# Side chains at the edge of a lipoprotein carrier

A histidine on an exposed strand marked the middle of this site, offering its backbone to a partner strand, with a polar loop just beyond it and hydrophobic side chains nearby. It belonged to our target, the outer-membrane lipoprotein carrier protein from Acetobacteraceae.

The target sequence was: MKRALLALLLLSGCATGGYGHLPAAEQDDVHRIEAYLNGVQGLQAAFLQHGPDAGESAGRFSYIPGHLRLDYVAPHPMELVAGDGHLVLDDRATGAVTHLSLRHNPLGLLLKYPIRFDGDVQVTDVRHGDGSLQISVAQADNPSQGLLTIQFSDVNGQLGLIGLQGVDARQHHFGVELSAVQQGVAIAPSVFTPSAG

The starting minibinder, 81 residues long, was: SLEEKYQEFIKKKEDDIVQMLENLDDDDTFKLKVNGKTVTITAKNLKKLFAKFIKKGGGGLSSDELEIIVQIKKIYISFFI

Co-folded model of the target and the binder:
């Protein structure tokens, strides 16, 4: 036989998630993003949120690896605390409190610790811009259920979180843009405990 | 007719809410202020309540149950749920 058959393509697509299917340079970008996110010492920023329903909201964004807090001030006060597999939304205008598992929520892809984009996570895209880097991730076992895109500044090899974008299973889009970002902020652990139990 | 347009709007919102509820874990919870009282309802029981509402309209539900439906629709519209 003059053809050596290299049917070694095998199985990486069937093995599911991660980023091993990407070019080597993009795999290096994913490693940089993991290192950055796992190394955040405390991040606070102002945020502006668009969507998912044409609405706009704004407030304060607080993050450490595995935990997120949003303090909405507009259109009315609300508190969102996410981490440890759960999300708690406390709407202080109505008194409604919602407790959700992160298992089916795109934010869960950002809120594991340590953050790894492997196993139950699939990296669907990595893109560079002028001084920017972004990664798109989905659940490996159900990629059509939603997509989270995380956006970073990338200046002289230094990453900084600048935004999030999501698409839910109903194809509704939301975006969060950060401004006035401070890193290395001492944040008390109680900040990531919901006010409503 | 206006009645037909209203029912079509309600049906569209109900389908979206049913799809949202199907993506929740049964143990997810919603804590609501309903007629001056705090009510906690699981996603499992909320799915049952929505199915009852869709099947019978408002006529088979208590005022507390209708208020739960109204508040869940508001939450669904506004945030990542």
């Amino acid at each position: 036989m003059k053809r050596a058959l290299l049917a070694l393509l095998l199985l990486s697509g069937c093995a599911t998630g991660g980023y091993g299917h990407l070019p080597a340079a993009e795999q290096d970008d994913v490693h940089r993003i993991e290192a950055y996110l796992n190394g955040v010492q405390g991040l606070q920023a102002a945020f502006l949120q668009h969507g998912p329903d044409a609405g706009e909201s704004a407030g304060r964004f607080s993050y450490i690896p595995g935990h997120l807090r949003l303090d909405y001030v507009a259109p009315h006060p609300m508190e969102l605390v996410a981490g440890d597999g759960h999300l708690v939304l406390d709407d202080r205008a109505t008194g409604a409190v919602t407790h959700l598992s992160l298992r089916h929520n795109p934010l869960g892809l950002l809120l594991k610790y340590p953050i790894r984009f492997d196993g139950d996570v699939q990296v669907t895209d990595v893109r560079h811009g002028d001084g920017s880097l972004q990664i798109s991730v989905a659940q490996a076992d159900n990629p059509s259920q939603g997509l989270l895109t995380i956006q970073f500044s990338d200046v002289n090899g230094q990453l900084g979180l600048i935004g999030l974008q999501g698409v839910d299973a109903r194809q509704h889009h939301f975006g969060v843009e950060l401004s006035a970002v401070q890193q290395g902020v001492a944040i008390a652990p109680s900040v990531f405990t919901p006010s409503a139990g | 007719s206006l009645e037909e347009k209203y029912q079509e709007f309600i049906k569209k919102k109900e389908d979206d809410i049913v799809q949202m509820l199907e993506n929740l874990d049964d143990d997810d919870t919603f804590k609501l202020k309903v007629n001056g009282k705090t009510v906690t309802i699981t996603a499992k029981n909320l799915k049952k309540l929505f199915a009852k509402f869709i099947k019978k309209g408002g006529g088979g539900l208590s005022s507390d149950e209708l208020e739960i439906i109204v508040q869940i629709k508001k939450i669904y519209i506004s945030f990542f749920i």

Every structure and binding outcome here was predicted by computation, and none was measured.

In the starting model, binder Thr29 and Lys31 paired backbone to backbone with that histidine, target His99, and with target Val97. Binder Asp25 and Asp28 met the target around Ser101, binder Gln19 rested on target Arg170, and the binder's tail lay against hydrophobic residues. Each step made substitutions in the template, meaning the best binder so far, and was compared with it.

## Leucine for Asp28, tyrosine for Ile81

The first step put leucine in place of Asp28 and tyrosine in place of Ile81. Both original loop residues touched target Leu100, and Asp28 also hydrogen-bonded to the backbone of target Ser101. The pair was predicted to be harmful. No reliable binding arrangement emerged. Leucine's side chain could not supply that hydrogen bond, although either substitution might have been responsible.

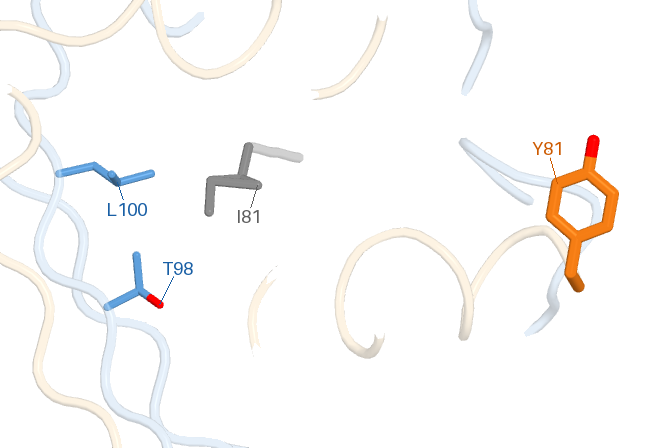
Tyrosine in place of Ile81, overlaid on the template's pose near target Thr98 and Leu100, with the old side chain gray, the new one orange and target residues blue. Dashes in these pictures mark polar contacts in a single prediction; the discussion ignores those that don't recur across predictions.

## Valine for Asp28, glutamine for Tyr76

Next came valine in place of Asp28, the partner of target Leu100 and Ser101, and glutamine in place of Tyr76, which grazed target His172 from the third helix. This variant scored below the template. Its placement was uncertain, perhaps through loss of the carboxylate, the aromatic ring or both.

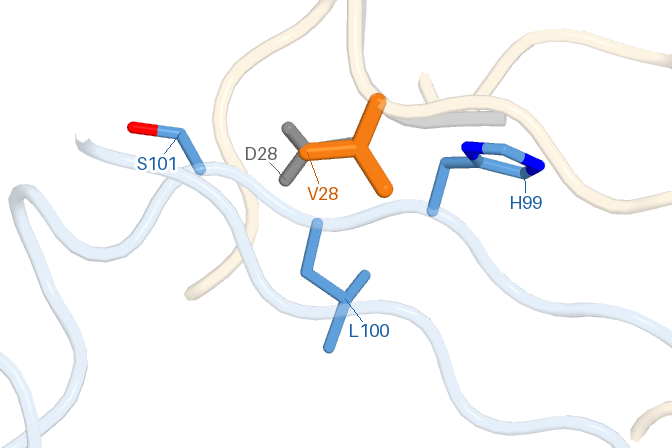
Valine in place of Asp28, overlaid on the template's pose beside target His99, Leu100 and Ser101.

## Valine for Asp28, glutamine for Phe80

Valine in place of Asp28 was then paired with glutamine in place of Phe80, a tail residue lying against target Leu107 and Phe174. The variant was predicted to bind more weakly. It had no dependable pose, and the cost could not be divided between the polar and hydrophobic contacts.

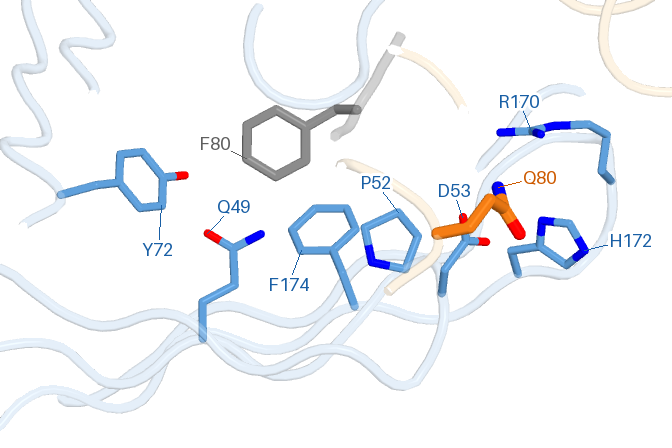
Glutamine in place of Phe80, overlaid on the template's pose near target Gln49, Tyr72 and Phe174.

## Tryptophan for Asp25, lysine for Thr29

This step put tryptophan in place of Asp25 and lysine in place of Thr29, the strand partner of target His99. From its loop, Asp25 had hydrogen-bonded to target Ser101 and His104 and formed a salt bridge with target Arg103. The substitutions were expected to reduce affinity. The complex was left unresolved, plausibly because removing an acid and adding a base suited the nearby arginine poorly.

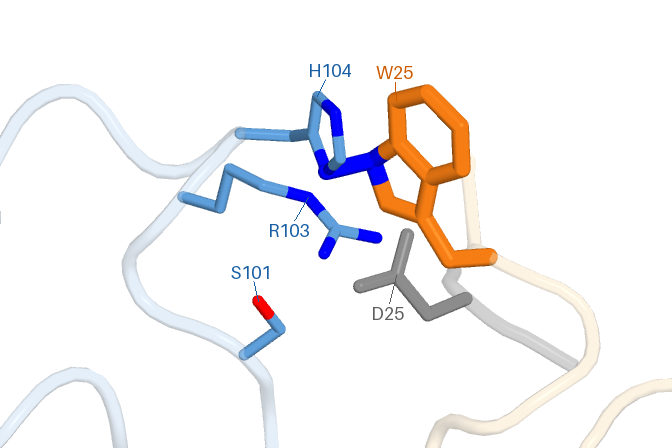
Tryptophan in place of Asp25, with target Ser101, Arg103 and His104.

## Alanine for Asp28, lysine for Phe80

Alanine in place of Asp28 came with lysine in place of Phe80, changing the residues that met target Ser101 and Phe174, respectively. Together they were expected to hurt. No convincing pose followed. Alanine lacked a side-chain acceptor, and lysine brought charge toward a hydrophobic surface, so either could have contributed.

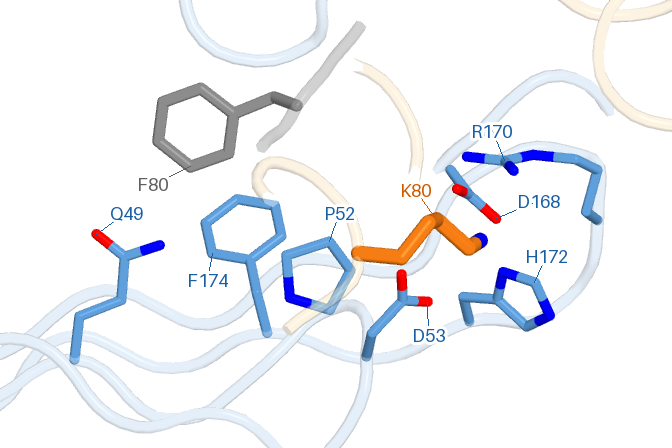
Lysine in place of Phe80, overlaid on the template's pose near target Asp53, His172 and Phe174.

## Valine for Phe30

Valine in place of Phe30 altered a binder strand residue that rested on target Thr98. This single substitution was predicted to be harmful. The binder could no longer be placed reliably. Valine generally suits strands, so the likelier problem was losing the broad ring that covered the neighboring target strand.

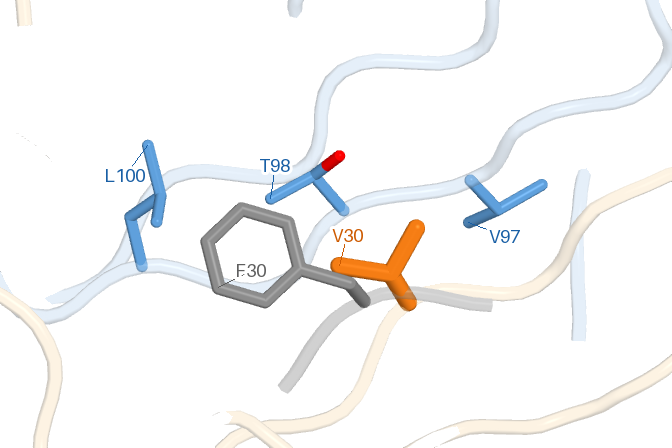
Valine in place of Phe30, with target Val97, Thr98 and Leu100.

## Alanine for Glu67, leucine for Phe80

Alanine went in place of Glu67, a third-helix residue without lasting target contact, and leucine in place of Phe80, the neighbor of target Leu107 and Phe174. The result scored below the template. Its pose was uncertain, leaving no contacts to explain the decline or assign it to either substitution.

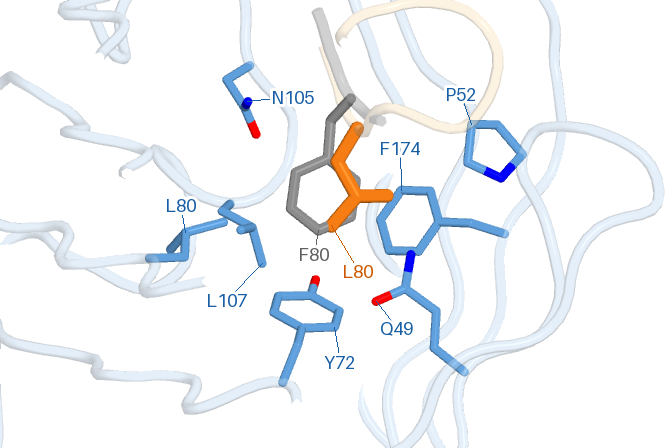
Leucine in place of Phe80, with target Tyr72, Leu107 and Phe174.

## Valine for Phe30, phenylalanine for Leu32

Valine in place of Phe30 returned with phenylalanine in place of Leu32. These strand positions had touched target Thr98 and Ala96, respectively. Weaker binding was predicted. No trustworthy arrangement appeared, suggesting that a ring farther along the strand could not stand in for the one removed.

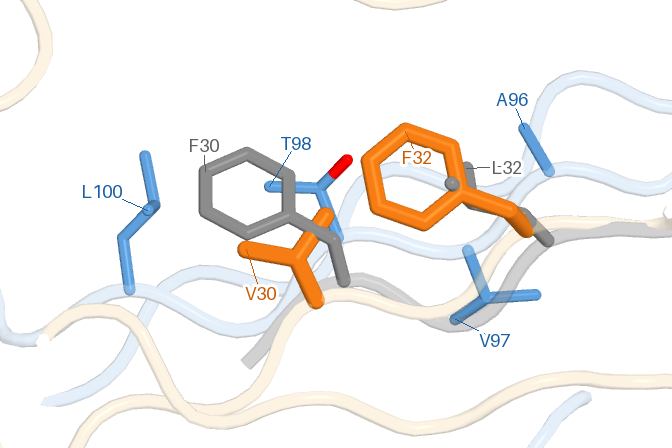
Valine in place of Phe30 and phenylalanine in place of Leu32, overlaid on the template's pose along target Ala96, Val97, Thr98 and Leu100.

## Lysine for Asp28

Lysine in place of Asp28 reversed the charge beside target Leu100 and Ser101. On its own, this was expected to reduce affinity. The model gave no firm placement. Aspartate's ability to accept a hydrogen bond from the target backbone probably mattered, since the lysine, leucine, valine and alanine side chains all lacked it.

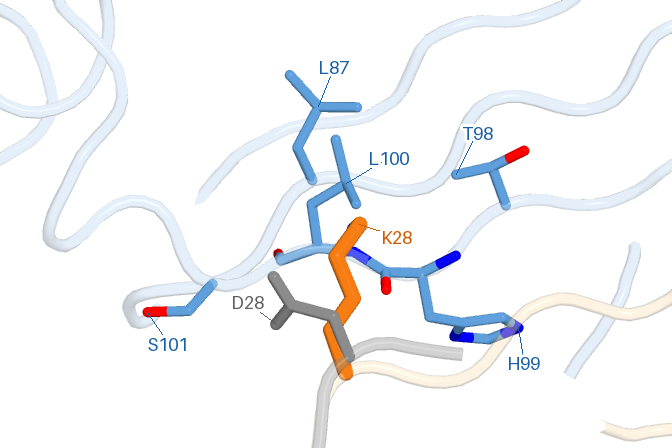
Lysine in place of Asp28, overlaid on the template's pose near target His99, Leu100 and Ser101.

## Histidine for Asp25, leucine for Asp28

Histidine in place of Asp25 and leucine in place of Asp28 changed both acids facing the target stretch from Leu100 to His104. The combination was expected to hurt. Its binding geometry remained unclear, consistent with a need for carboxylates here, though the histidine's own effect was not isolated.

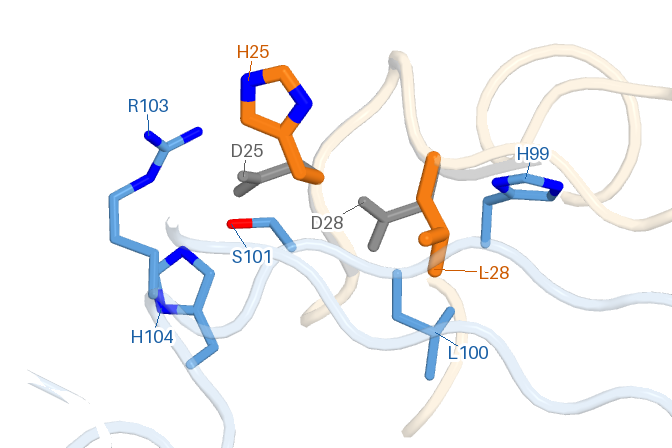
Histidine in place of Asp25 and leucine in place of Asp28, overlaid on the template's pose near target Leu100, Ser101, Arg103 and His104.

## Tyrosine for Lys73

Tyrosine in place of Lys73 changed a third-helix position with no persistent target contact. The variant scored far above the template and replaced it. The tyrosine made no lasting contact either, although binder Asn23 now leaned on target His104. Better packing within the binder was one possibility, but the contacts did not explain so large a gain.

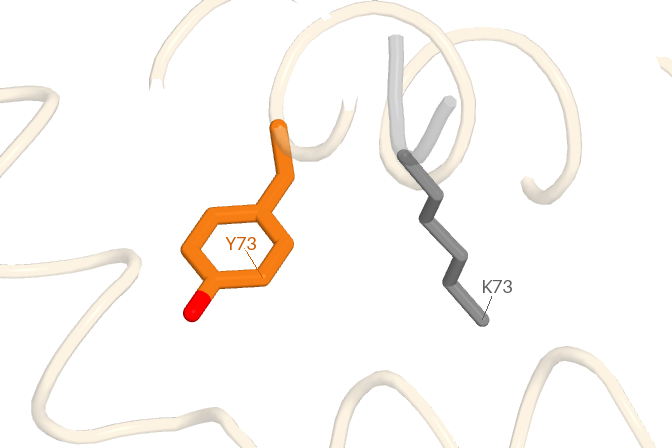
Tyrosine in place of Lys73, with no target residue near enough to be drawn.

## Histidine for Asn23, leucine for Thr29

With Tyr73 carried forward, histidine went in place of Asn23, which touched target His104 from the first helix, and leucine in place of Thr29, opposite target His99. The pair was predicted to be harmless, with no clear gain, and was not kept.

The new histidine reached target His104, Ser144 and Ala169. Leucine preserved the backbone bond and also lay against target His99, while binder Phe80 gained target Leu89. The strand pairing apparently tolerated a different side chain, but extra contacts did not guarantee improvement.

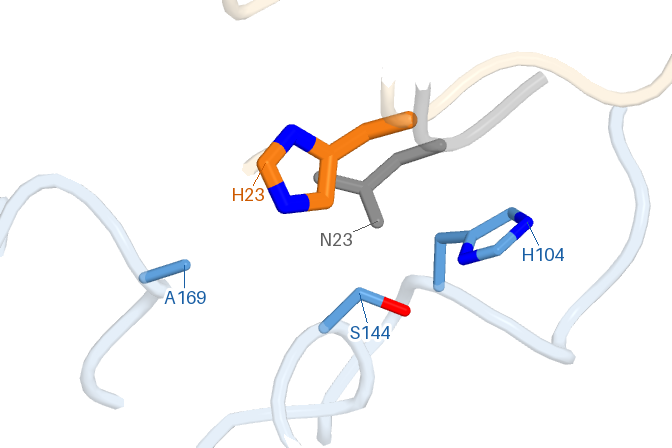
Histidine in place of Asn23, with target His104, Ser144 and Ala169.

## Lysine for Asp16, phenylalanine for Ile75

Lysine in place of Asp16 accompanied phenylalanine in place of Ile75. Asp16 had brushed target His172 from the first helix, and Ile75 had skimmed target Leu89, Ala96 and Thr98 from the third. The variant was predicted to bind more weakly. Lysine still only grazed the histidine, while phenylalanine pressed against all three of isoleucine's neighbors and target Asp91. Crowding by the ring, or positive charge near target Arg170, might have been the cause.

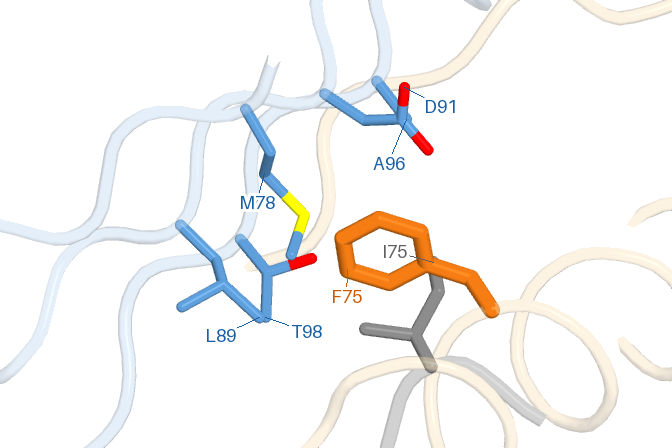
Phenylalanine in place of Ile75, with target Leu89, Asp91, Ala96 and Thr98.

## Proline for Asp15, tyrosine for Ile77

Proline went in place of Asp15, which lightly touched target Arg170 from the first helix, and tyrosine in place of Ile77, which brushed target Pro52 and Asp53 from the third. The pair was expected to enhance affinity, and this variant became the template.

Proline settled against target Arg170 and tyrosine against target His172. Binder Asp16 also closed onto that histidine, and binder Gln19 hydrogen-bonded to the arginine's backbone. Proline often disrupts helices, yet the two rings seemed to improve the fit to this patch. Neither could be credited separately.

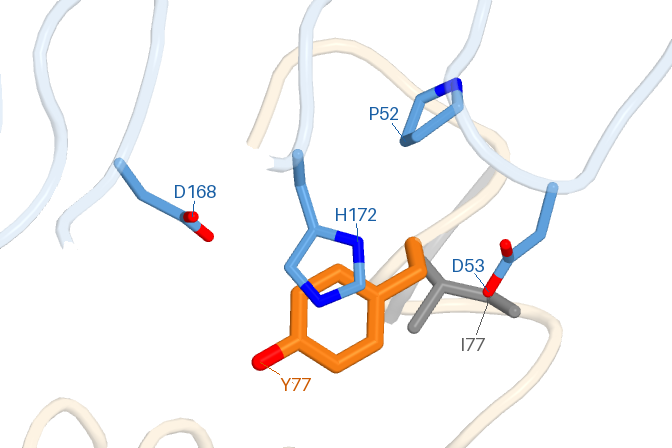
Tyrosine in place of Ile77, with target Pro52, Asp53, Asp168 and His172.

## Leucine for Phe80

On the template carrying Pro15, Tyr73 and Tyr77, leucine in place of Phe80 was tried alone. By now the phenylalanine only grazed target Asn105. The variant scored about level with the template and was not adopted. Leucine nestled against target Leu87 and Leu100, suggesting that a smaller hydrophobic group sufficed here. Its earlier decline alongside alanine in place of Glu67 could have reflected that partner or the different template.

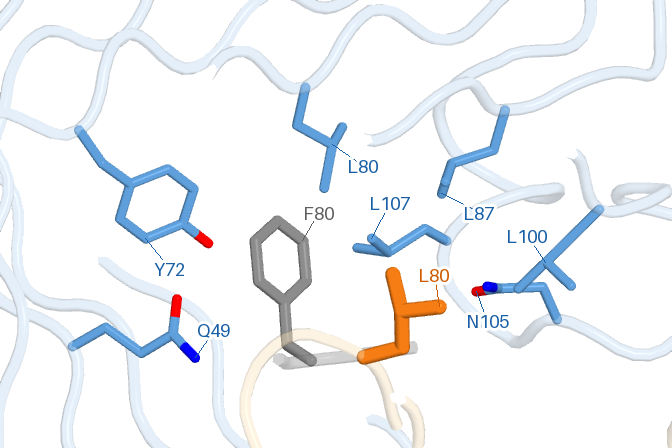
Leucine in place of Phe80, with target Leu87, Leu100 and Asn105.

## Tryptophan for Ile75

Tryptophan in place of Ile75 enlarged the side chain that skimmed target Leu89, Ala96 and Thr98. It was predicted to be very harmful. The indole lay on target Thr98 and Leu100, and binder Tyr76 gained target His172. However, binder Pro15 left target Arg170, and binder Asp16 and Gln19 lost their hydrogen bonds to target His172 and Asp168, respectively. The bulk probably shifted the binder, pulling its first helix off that patch.

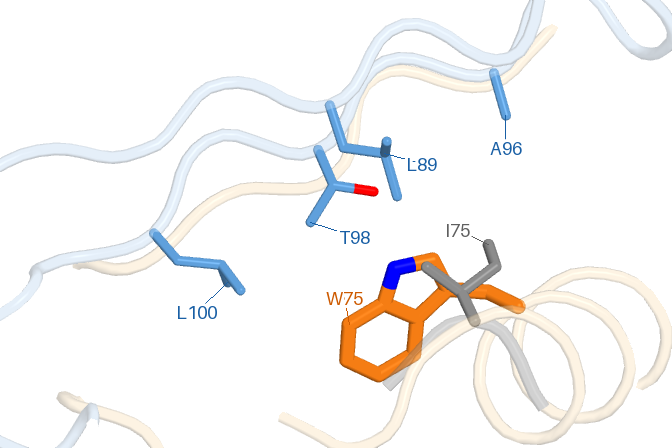
Tryptophan in place of Ile75, with target Leu89, Ala96, Thr98 and Leu100.

## Leucine for Phe30, threonine for Ile75

Leucine went in place of Phe30, which now covered target Thr98 and Leu100, and threonine in place of Ile75, in light contact with target Leu89, Ala96 and Thr98. Much weaker binding was predicted. Leucine retained only target Thr98, and threonine merely brushed target Leu89 and Thr98. Thinner hydrophobic cover over the strand was a likely reason, with each substitution's share unknown.

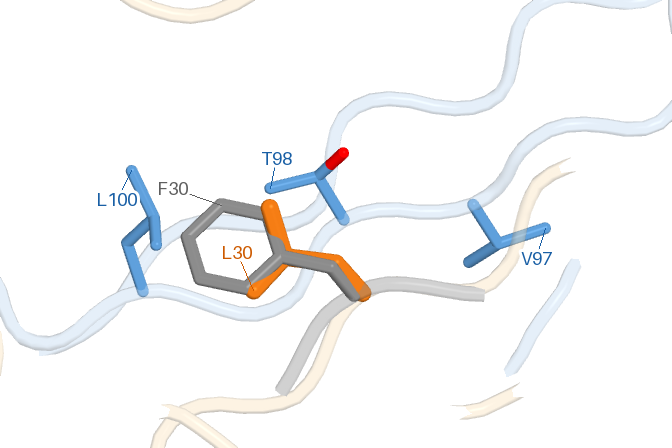
Leucine in place of Phe30, with target Val97, Thr98 and Leu100.

## Proline for Asp25, asparagine for Ser78

Proline in place of Asp25 changed the partner of target Ser101, Arg103 and His104, while asparagine in place of Ser78 changed a third-helix residue grazing target Gln49 and Gly51. The variant scored far below the template. No credible pose remained. Proline lacked the carboxylate and may have distorted the loop, though asparagine could also have contributed.

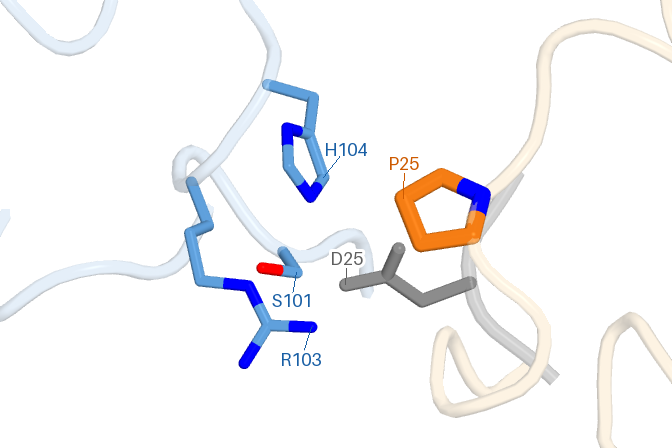
Proline in place of Asp25, with target Ser101, Arg103 and His104.

## Proline for Asp15, tyrosines for Lys73 and Ile77

The best design overall carried proline in place of Asp15 and tyrosines in place of Lys73 and Ile77. It scored far above the start, and its interface was predicted with confidence.

Its sequence was: SLEEKYQEFIKKKEPDIVQMLENLDDDDTFKLKVNGKTVTITAKNLKKLFAKFIKKGGGGLSSDELEIIVQIYKIYYSFFI

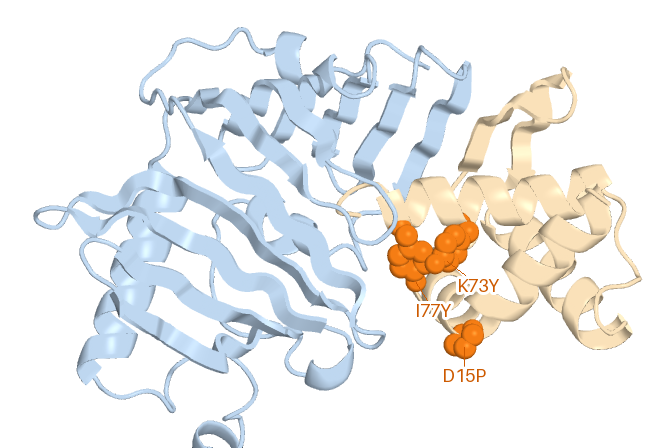
The whole final complex, with the target pale blue, the binder pale orange and the side chains that differ from the start as orange spheres.

## What this target wanted from a binder

The predictions favored a binder strand whose backbone, at positions 29 and 31, paired with target His99 and Val97, with the broad ring of binder Phe30 over target Thr98 and Leu100. They also favored short acids in the preceding binder loop: Asp28 for the backbone of target Ser101, and Asp25 for target Ser101, Arg103 and His104. Every variant lacking either acid scored lower, although Asp25 was never changed alone.

At target Asp168, Arg170 and His172, the preferred design combined packing from binder Pro15 and Tyr77 with hydrogen bonds from binder Asp16 and Gln19, and Asp16 also formed a salt bridge to the arginine. Binder Phe79, never varied, covered target Tyr72, Met78 and Leu89. Binder position 80 accepted phenylalanine or leucine in the final template, and tyrosine was strongly favored at binder position 73 despite making no steady target contact.

The predictions argued against removing those loop acids, shrinking binder Phe30, or putting a bulky ring at binder position 75, where a modest hydrophobic side chain in light contact fared best.